Designing a minibinder against a DUF3263 domain-containing protein

This site on the DUF3263 domain-containing protein from Actinomycetota posed a mixed chemical problem: its largely helical surface combined small residues and a tyrosine ring with polar and charged groups, especially long, flexible arginines.

Target sequence: MDKSGDSDPNNPTPEHGADSGALSERELAILAFEGHWFKHAGAKEQAIRTELGLSAARYYQVLGAIIDRPAALAHDPMLVKRLLRMREARAHARARRSLGGQSTL

Starting binder: QFVYNNGVELSDAELDDAASQAKEALKKQGYDVKDIFLTALDLETDDDGVLFIFDYFDESGDTVTAEIFLPNN

The two are predicted to dock like this:
């Protein structure tokens, strides 16, 4: 476990030896932000910019990749399981749309 | 790992452009873009594209979710 990601002690380097995949400092910050944000989405985009320095699109791309990693599940299992369920639900909706109708030419 | 479009990670500019295209699609459907916020982004392996999930507030103040899929290539 270890919040390693740079040379500073507050985030001891992902010790790197293991591909069990310690989360980087950026990844930990994103997961922590997601886990404690409970307000509506409008305020969230601004908070992502001001607190993390990320565009919303980058934030959500990184978050989506994080939740597939075993280190994220170990770090916050309830949050990661919830996000995975939400993603699966969206994938179901897309599958119905692709089957139900739109052929691209 | 962040994979899109043949295994190449999108740059920040590419992601911002894709999100703008998705918002423009919602705008053509009559949504006020100023009130539309991205709430999730999925890289879908089954359909080879990016799914953008947005929330907006309707005139009654209720949250409505909209989804836009932008296929690769």

All binding effects and structures described here were computed, and none was measured. Each candidate was made from the working design, the best binder so far, and compared with it. Residues belong to the binder unless identified as the target's.

1. The first candidate combined Leu38→Ala and Leu41→Lys in the first strand. Leu38 had rested against target Ala56, Ala57 and Tyr60, with a backbone hydrogen bond to target Glu45, while Leu41 had touched target Tyr60 and Gln61. The predicted effect was strongly negative. No reliable binding arrangement emerged, plausibly because one replacement removed nonpolar bulk and the other introduced charge nearby.

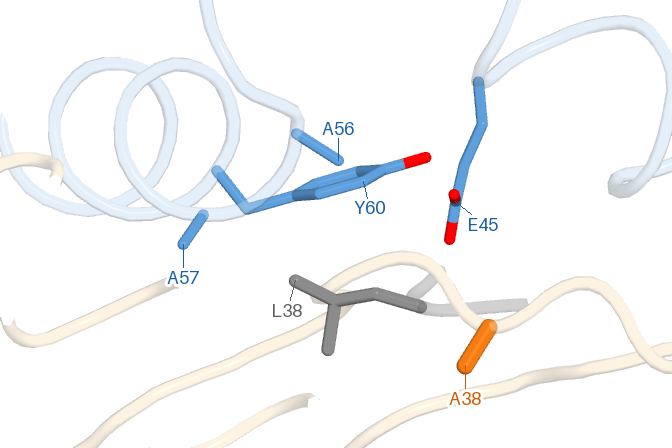
Leu38→Ala overlaid on the earlier pose, with the old side chain gray, the new one orange, and target Glu45, Ala56, Ala57 and Tyr60 blue. The close-ups each come from a single predicted structure, whose polar contacts are dashed; the text goes by what most predictions agree on, which may be fewer bonds.

2. Leu38→Val altered the same leucine, and Asp47→Glu changed a loop residue without lasting target contact. Together they had a large negative predicted effect. The binder could not be placed confidently, suggesting that valine, although hydrophobic, lacked leucine's reach.

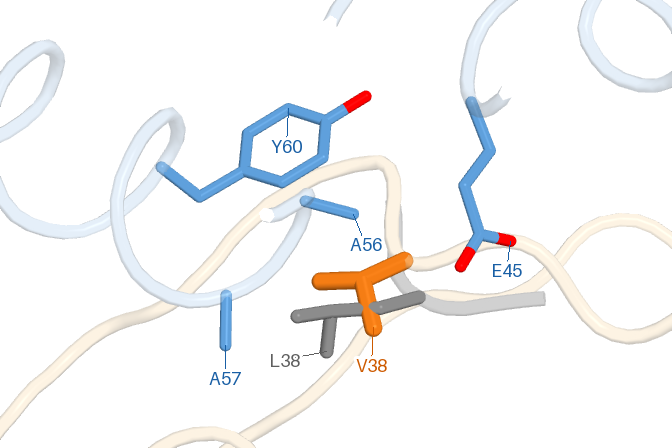
Leu38→Val beside target Glu45, Ala56, Ala57 and Tyr60.

3. Leu38→Asp accompanied Glu44→Pro, at a strand residue salt-bridged to target Arg94. The prediction was sharply negative, with no dependable pose. Aspartate probably suited the leucine's nonpolar patch poorly, and proline can disrupt a strand's hydrogen bonding.

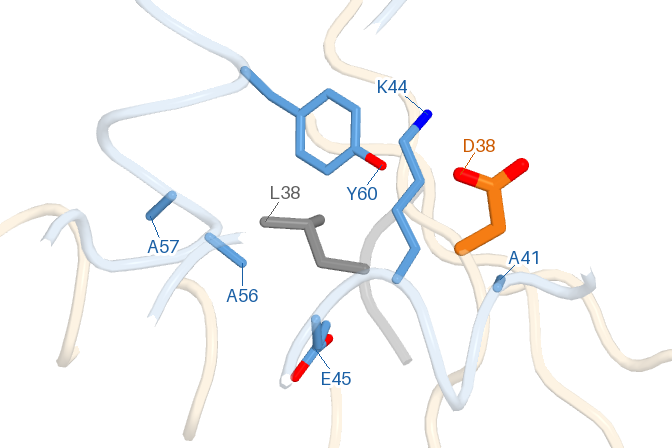
Leu38→Asp superimposed on the earlier pose, near target Glu45, Ala56, Ala57 and Tyr60.

4. Ala40→Ile enlarged a residue that had grazed target Tyr60 and Arg90, while Glu44→Ile removed the acid paired with target Arg94. A strongly negative effect was predicted. The binder's position became uncertain, perhaps because isoleucine crowded position 40.

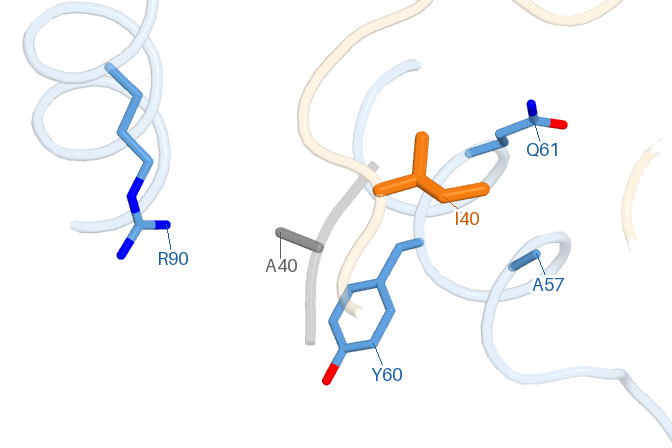
Ala40→Ile among target Ala57, Tyr60, Gln61 and Arg90.

5. Phe37→Tyr modified a ring lying against target Ala41, Gly42 and Glu45, and Glu44→Ser shortened the partner of target Arg94. The predicted effect was neutral, so the working design stayed. Tyrosine kept the ring's contacts while serine made no steady ones, suggesting that the Glu44 salt bridge was dispensable.

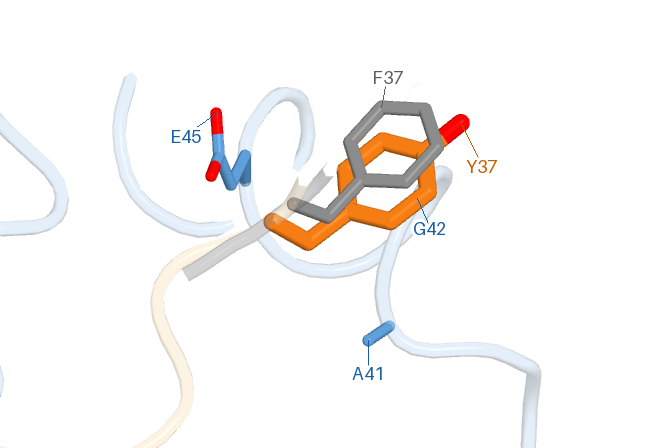
Phe37→Tyr against target Ala41, Gly42 and Glu45.

6. Asp12→Glu lengthened a helix residue salt-bridged to target Arg58, alongside Leu38→Asp at the nonpolar patch. This pair was strongly negative in the prediction and gave no trustworthy pose. Since position 12 kept its charge, losing the leucine seemed the likelier cause.

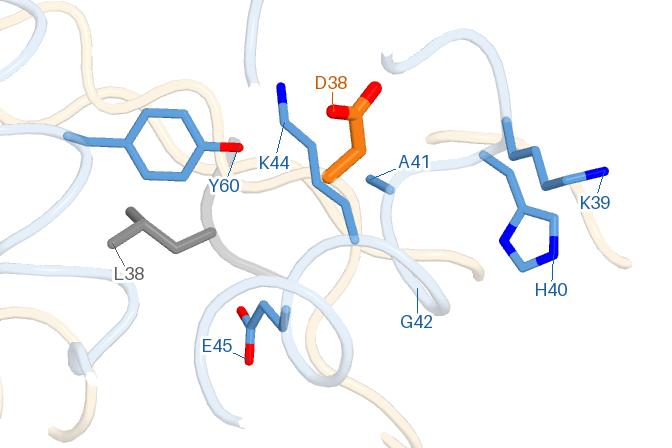
Leu38→Asp laid over the earlier pose, near target Ala41, Lys44, Glu45 and Tyr60.

7. Leu38→Asp was paired with Ala40→Ser, where alanine had lightly touched target Tyr60 and Arg90. The predicted effect was negative. Placement was unreliable, possibly because both replacements brought water-seeking groups toward the target's tyrosine ring.

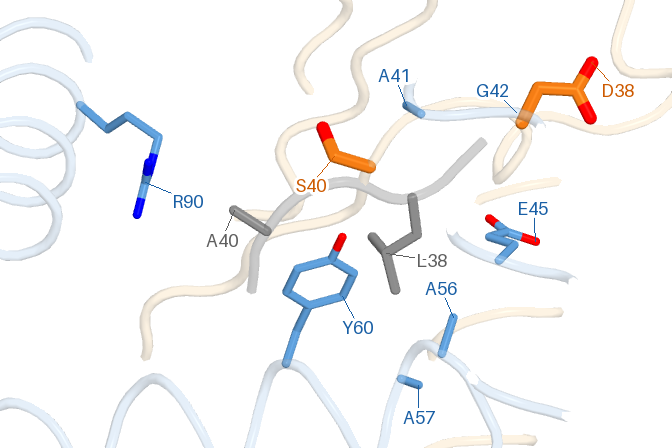
Leu38→Asp and Ala40→Ser overlaid on the earlier pose, with target Ala56, Ala57, Tyr60 and Arg90.

8. Lys23→Asn changed a helix residue that had skimmed target Glu45, and Ile53→Asp changed a second-strand residue resting on target Arg90. The computed effect was large and negative. Without a credible pose, contacts could not explain it or assign it to either replacement.

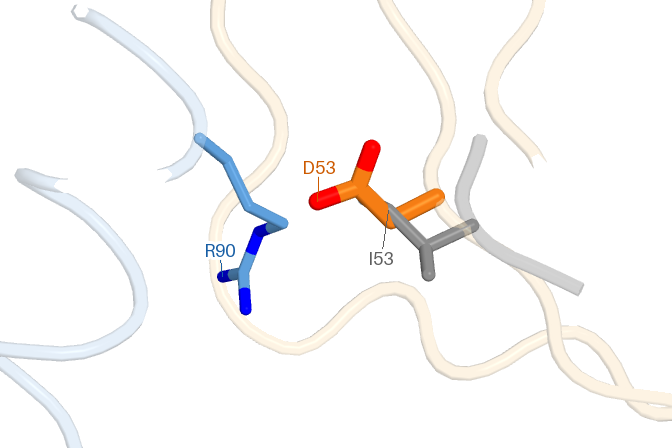
Ile53→Asp superimposed on the earlier pose beside target Arg90.

9. Lys27→Arg affected a helix position without steady target contact, and Thr39→Val a strand position grazing target Ala41 and Tyr60. The predicted effect was positive, and both entered the working design. Their contacts were unchanged, although Gln1 gained a backbone hydrogen bond to target Gln61. Valine may have stabilized the strand, but neither replacement was tested alone.

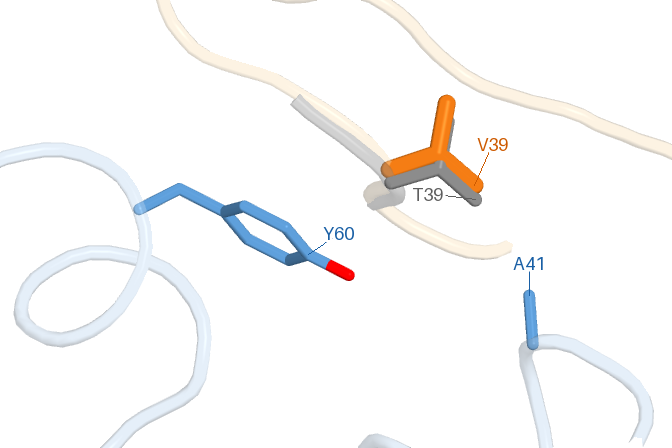
Thr39→Val near target Ala41 and Tyr60.

10. Gln1→Pro and Leu10→Val replaced loop residues with backbone hydrogen bonds to target Gln61 and Arg58, respectively. The prediction came out negative. In a shifted pose, Pro1 had no lasting contact and Val10 met target Ala57. Asp12 and Leu15 lost target Arg58, and Asp16 lost target Ser55, which probably outweighed new contacts by Leu38 and Leu43.

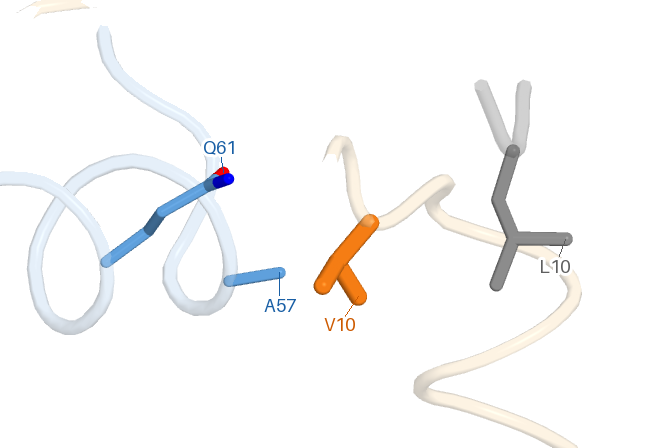
Leu10→Val near target Ala57 and Gln61, with the old binder overlaid on the new pose.

11. Gly7→Ala added a methyl group at a loop position lacking steady contact, while Ala40→Gly removed one near target Tyr60 and Arg90. Essentially no change was predicted, and neither was kept. Ala7 brushed target Arg58, Gly40 brushed target Tyr60, and Gln1 lost its hydrogen bond. These differences were apparently minor or offsetting.

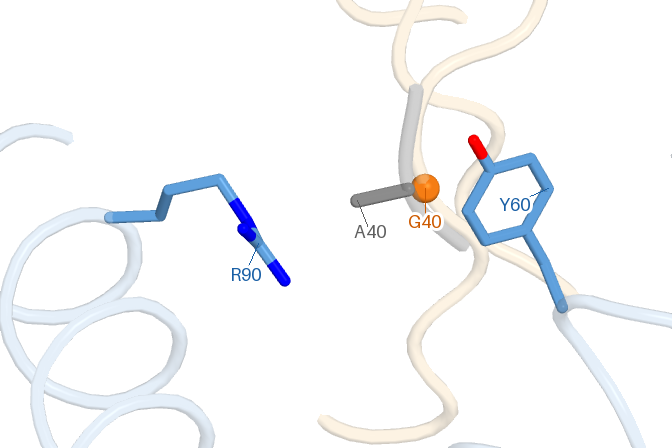
Ala40→Gly beside target Tyr60 and Arg90.

12. Leu15→His and Asp16→Tyr altered the helix, where Leu15 had leaned on target Ala57 and Arg58 and Asp16 had hydrogen-bonded to target Ser55. Their predicted effect was strongly negative. No convincing complex was modelled, perhaps because the rings fitted poorly so close to the target.

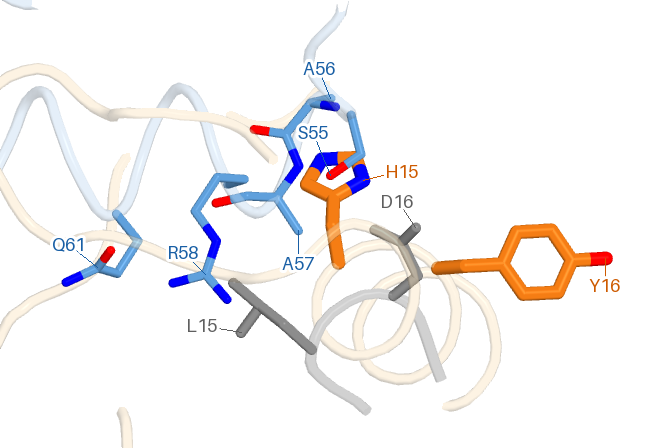
Leu15→His and Asp16→Tyr laid over the earlier pose, with target Ser55, Ala57 and Arg58.

13. Phe37→Leu removed the ring covering target Ala41 and Gly42, and Leu38→Asp replaced its neighbour at the nonpolar patch. A large negative effect was predicted, with no secure placement. Every candidate lacking Leu38 had lost ground, pointing to that leucine's importance, although it was never changed alone.

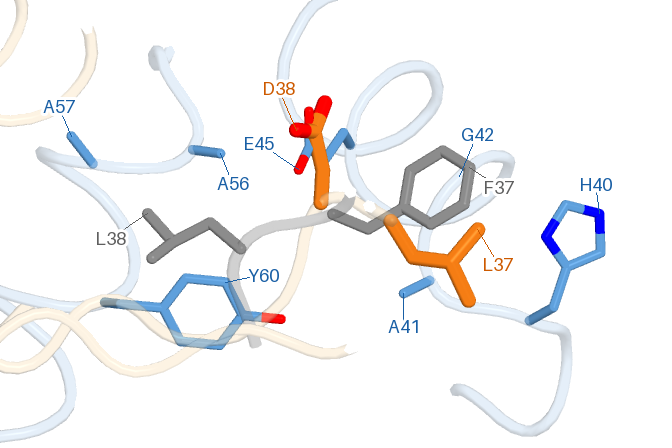
Phe37→Leu and Leu38→Asp overlaid on the earlier pose, with target Ala41, Gly42, Ala57 and Tyr60.

14. Asp16→Glu extended the hydrogen-bond partner of target Ser55, and Ile53→Asp replaced the side chain against target Arg90. The predicted effect was strongly positive, and both were carried forward. The binder shifted, with Glu16 retaining the bond and Asp53 salt-bridging target Arg94, which lost its Glu44 bridge and Leu51 packing. Ala40 settled against target Arg90, and Tyr4 and Leu43 met target Gln61 as Gln1 released it. The new charge pairing plausibly helped, but candidate 8 also contained Asp53, so any benefit seemed to depend on the surrounding sequence.

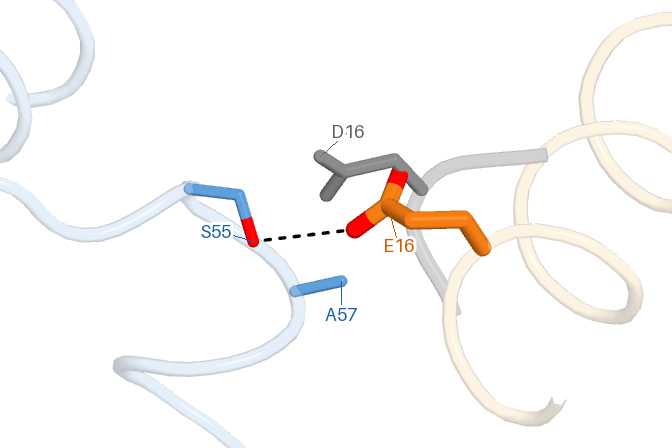
Asp16→Glu near target Ser55 and Ala57.

15. Ala40→Gly trimmed the residue now resting on target Arg90, and Leu70→Lys changed a third-strand position without steady target contact. The predicted effect was negative. Gly40 only grazed target Tyr60 and Arg90, although Asp55 gained a salt bridge to the latter. The methyl group may have mattered more than in candidate 11, or lysine may have unsettled the fold.

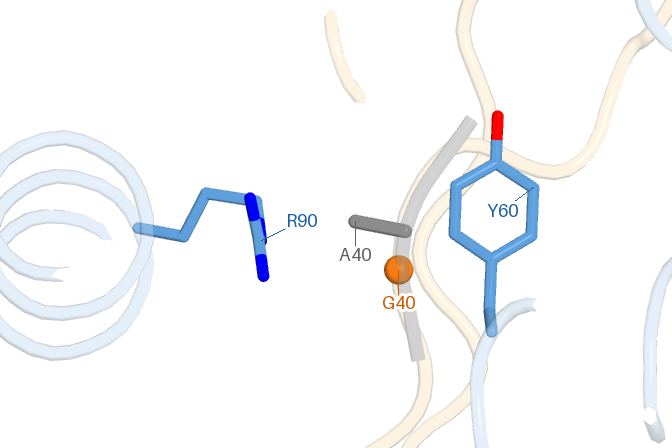
Ala40→Gly with target Tyr60 and Arg90.

16. Ala40→Gly and Asp53→Ile changed the partners of target Arg90 and Arg94, respectively. The prediction was strongly negative. The binder moved, leaving Gly40 skimming target Tyr60 and Ile53 against target Arg90. Positions 42 and 53 lost their salt bridges to target Arg94, and Ser11 its backbone hydrogen bond to target Arg58. Comparison with candidate 15 suggested that Asp53 was valuable in this background.

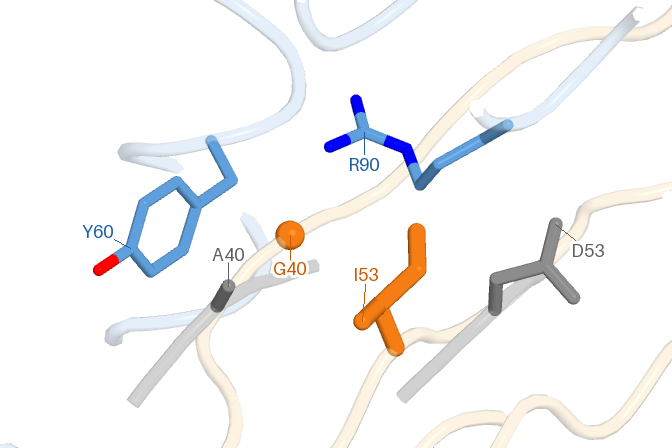
Asp53→Ile and Ala40→Gly near target Tyr60 and Arg90, with the old binder superimposed on the new pose.

17. Gln1→Pro and Gly7→Ala changed loop residues that had no steady target contact in the working design. A positive effect was predicted, and both were kept. Pro1 remained free and Ala7 brushed target Ala65, while a shift moved Tyr4 from target Gln61 into a hydrogen bond with target Arg87 and brought Asn6 against target Gly64. A stiffer loop may have suited this pose, though neither replacement had belonged to an improved candidate in the earlier background.

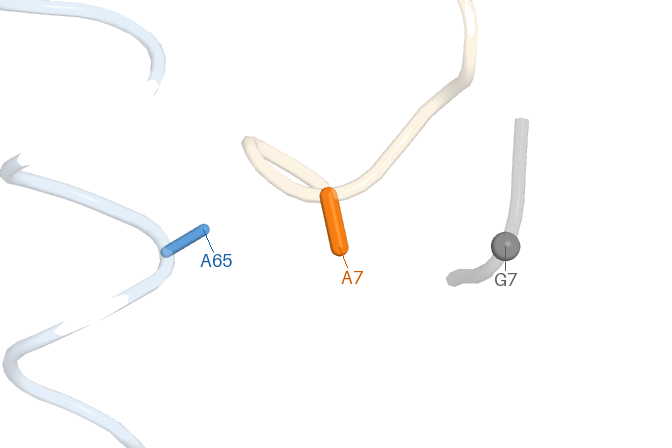
Gly7→Ala near target Ala65, with the old binder laid over the new pose.

18. Leu43→Met replaced a residue lying against target Gln61, and Leu51→Ala shortened one without lasting target contact. The predicted effect was large and negative. In the altered pose, Met43 scarcely reached target Gln61, and Tyr4 and Asn6 lost their newly gained contacts. Ala51 touched target Arg94, and Glu44 and Glu67 formed salt bridges to it, apparently without compensating. The leucines may have supported the binder's shape and orientation.

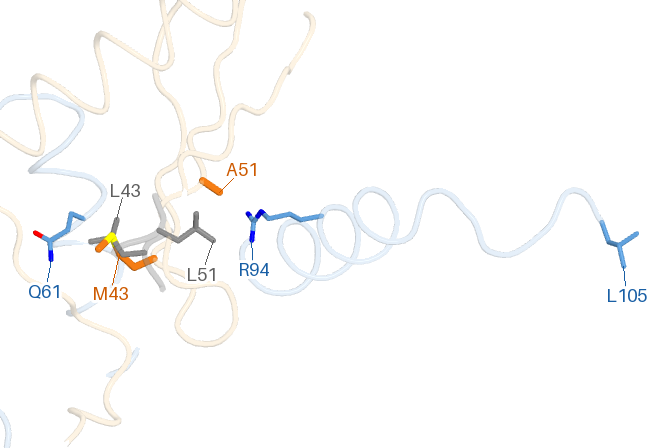
Leu43→Met and Leu51→Ala with target Gln61, Arg94 and Leu105.

The best design overall was candidate 17, whose predicted effect relative to the start was strongly positive. It carried Gln1→Pro, Gly7→Ala, Asp16→Glu, Lys27→Arg, Thr39→Val and Ile53→Asp, and its interface was modelled with confidence.

Final binder: PFVYNNAVELSDAELEDAASQAKEALRKQGYDVKDIFLVALDLETDDDGVLFDFDYFDESGDTVTAEIFLPNN

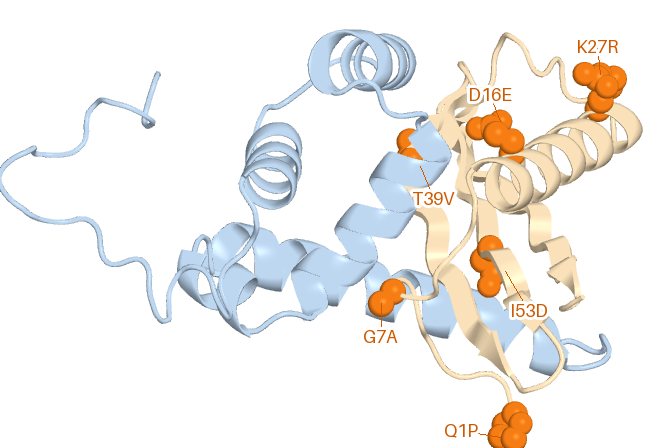
The final complex, with the target pale blue, the binder pale orange and side chains differing from the start as orange spheres.

The predictions favored a nonpolar centre: Leu38 and Leu41 over target Ala57 and Tyr60, flanked by Leu15 and Leu43, with phenylalanine or tyrosine at position 37 covering target Ala41 and Gly42. Around it they favored well-placed acids, with Asp12 at target Arg58, Asp42 at target Arg90 and Arg94, and Asp53, in the final background, at target Arg94. Alanine suited position 40, and the N-terminal loop supplied hydrogen bonds to target Arg58, Gln61 and Arg87. Although replacements always came in pairs, the predictions argued against shortening or charging Leu38, adding bulk at position 40, placing rings at positions 15 and 16, or trading loop contacts for additional salt bridges.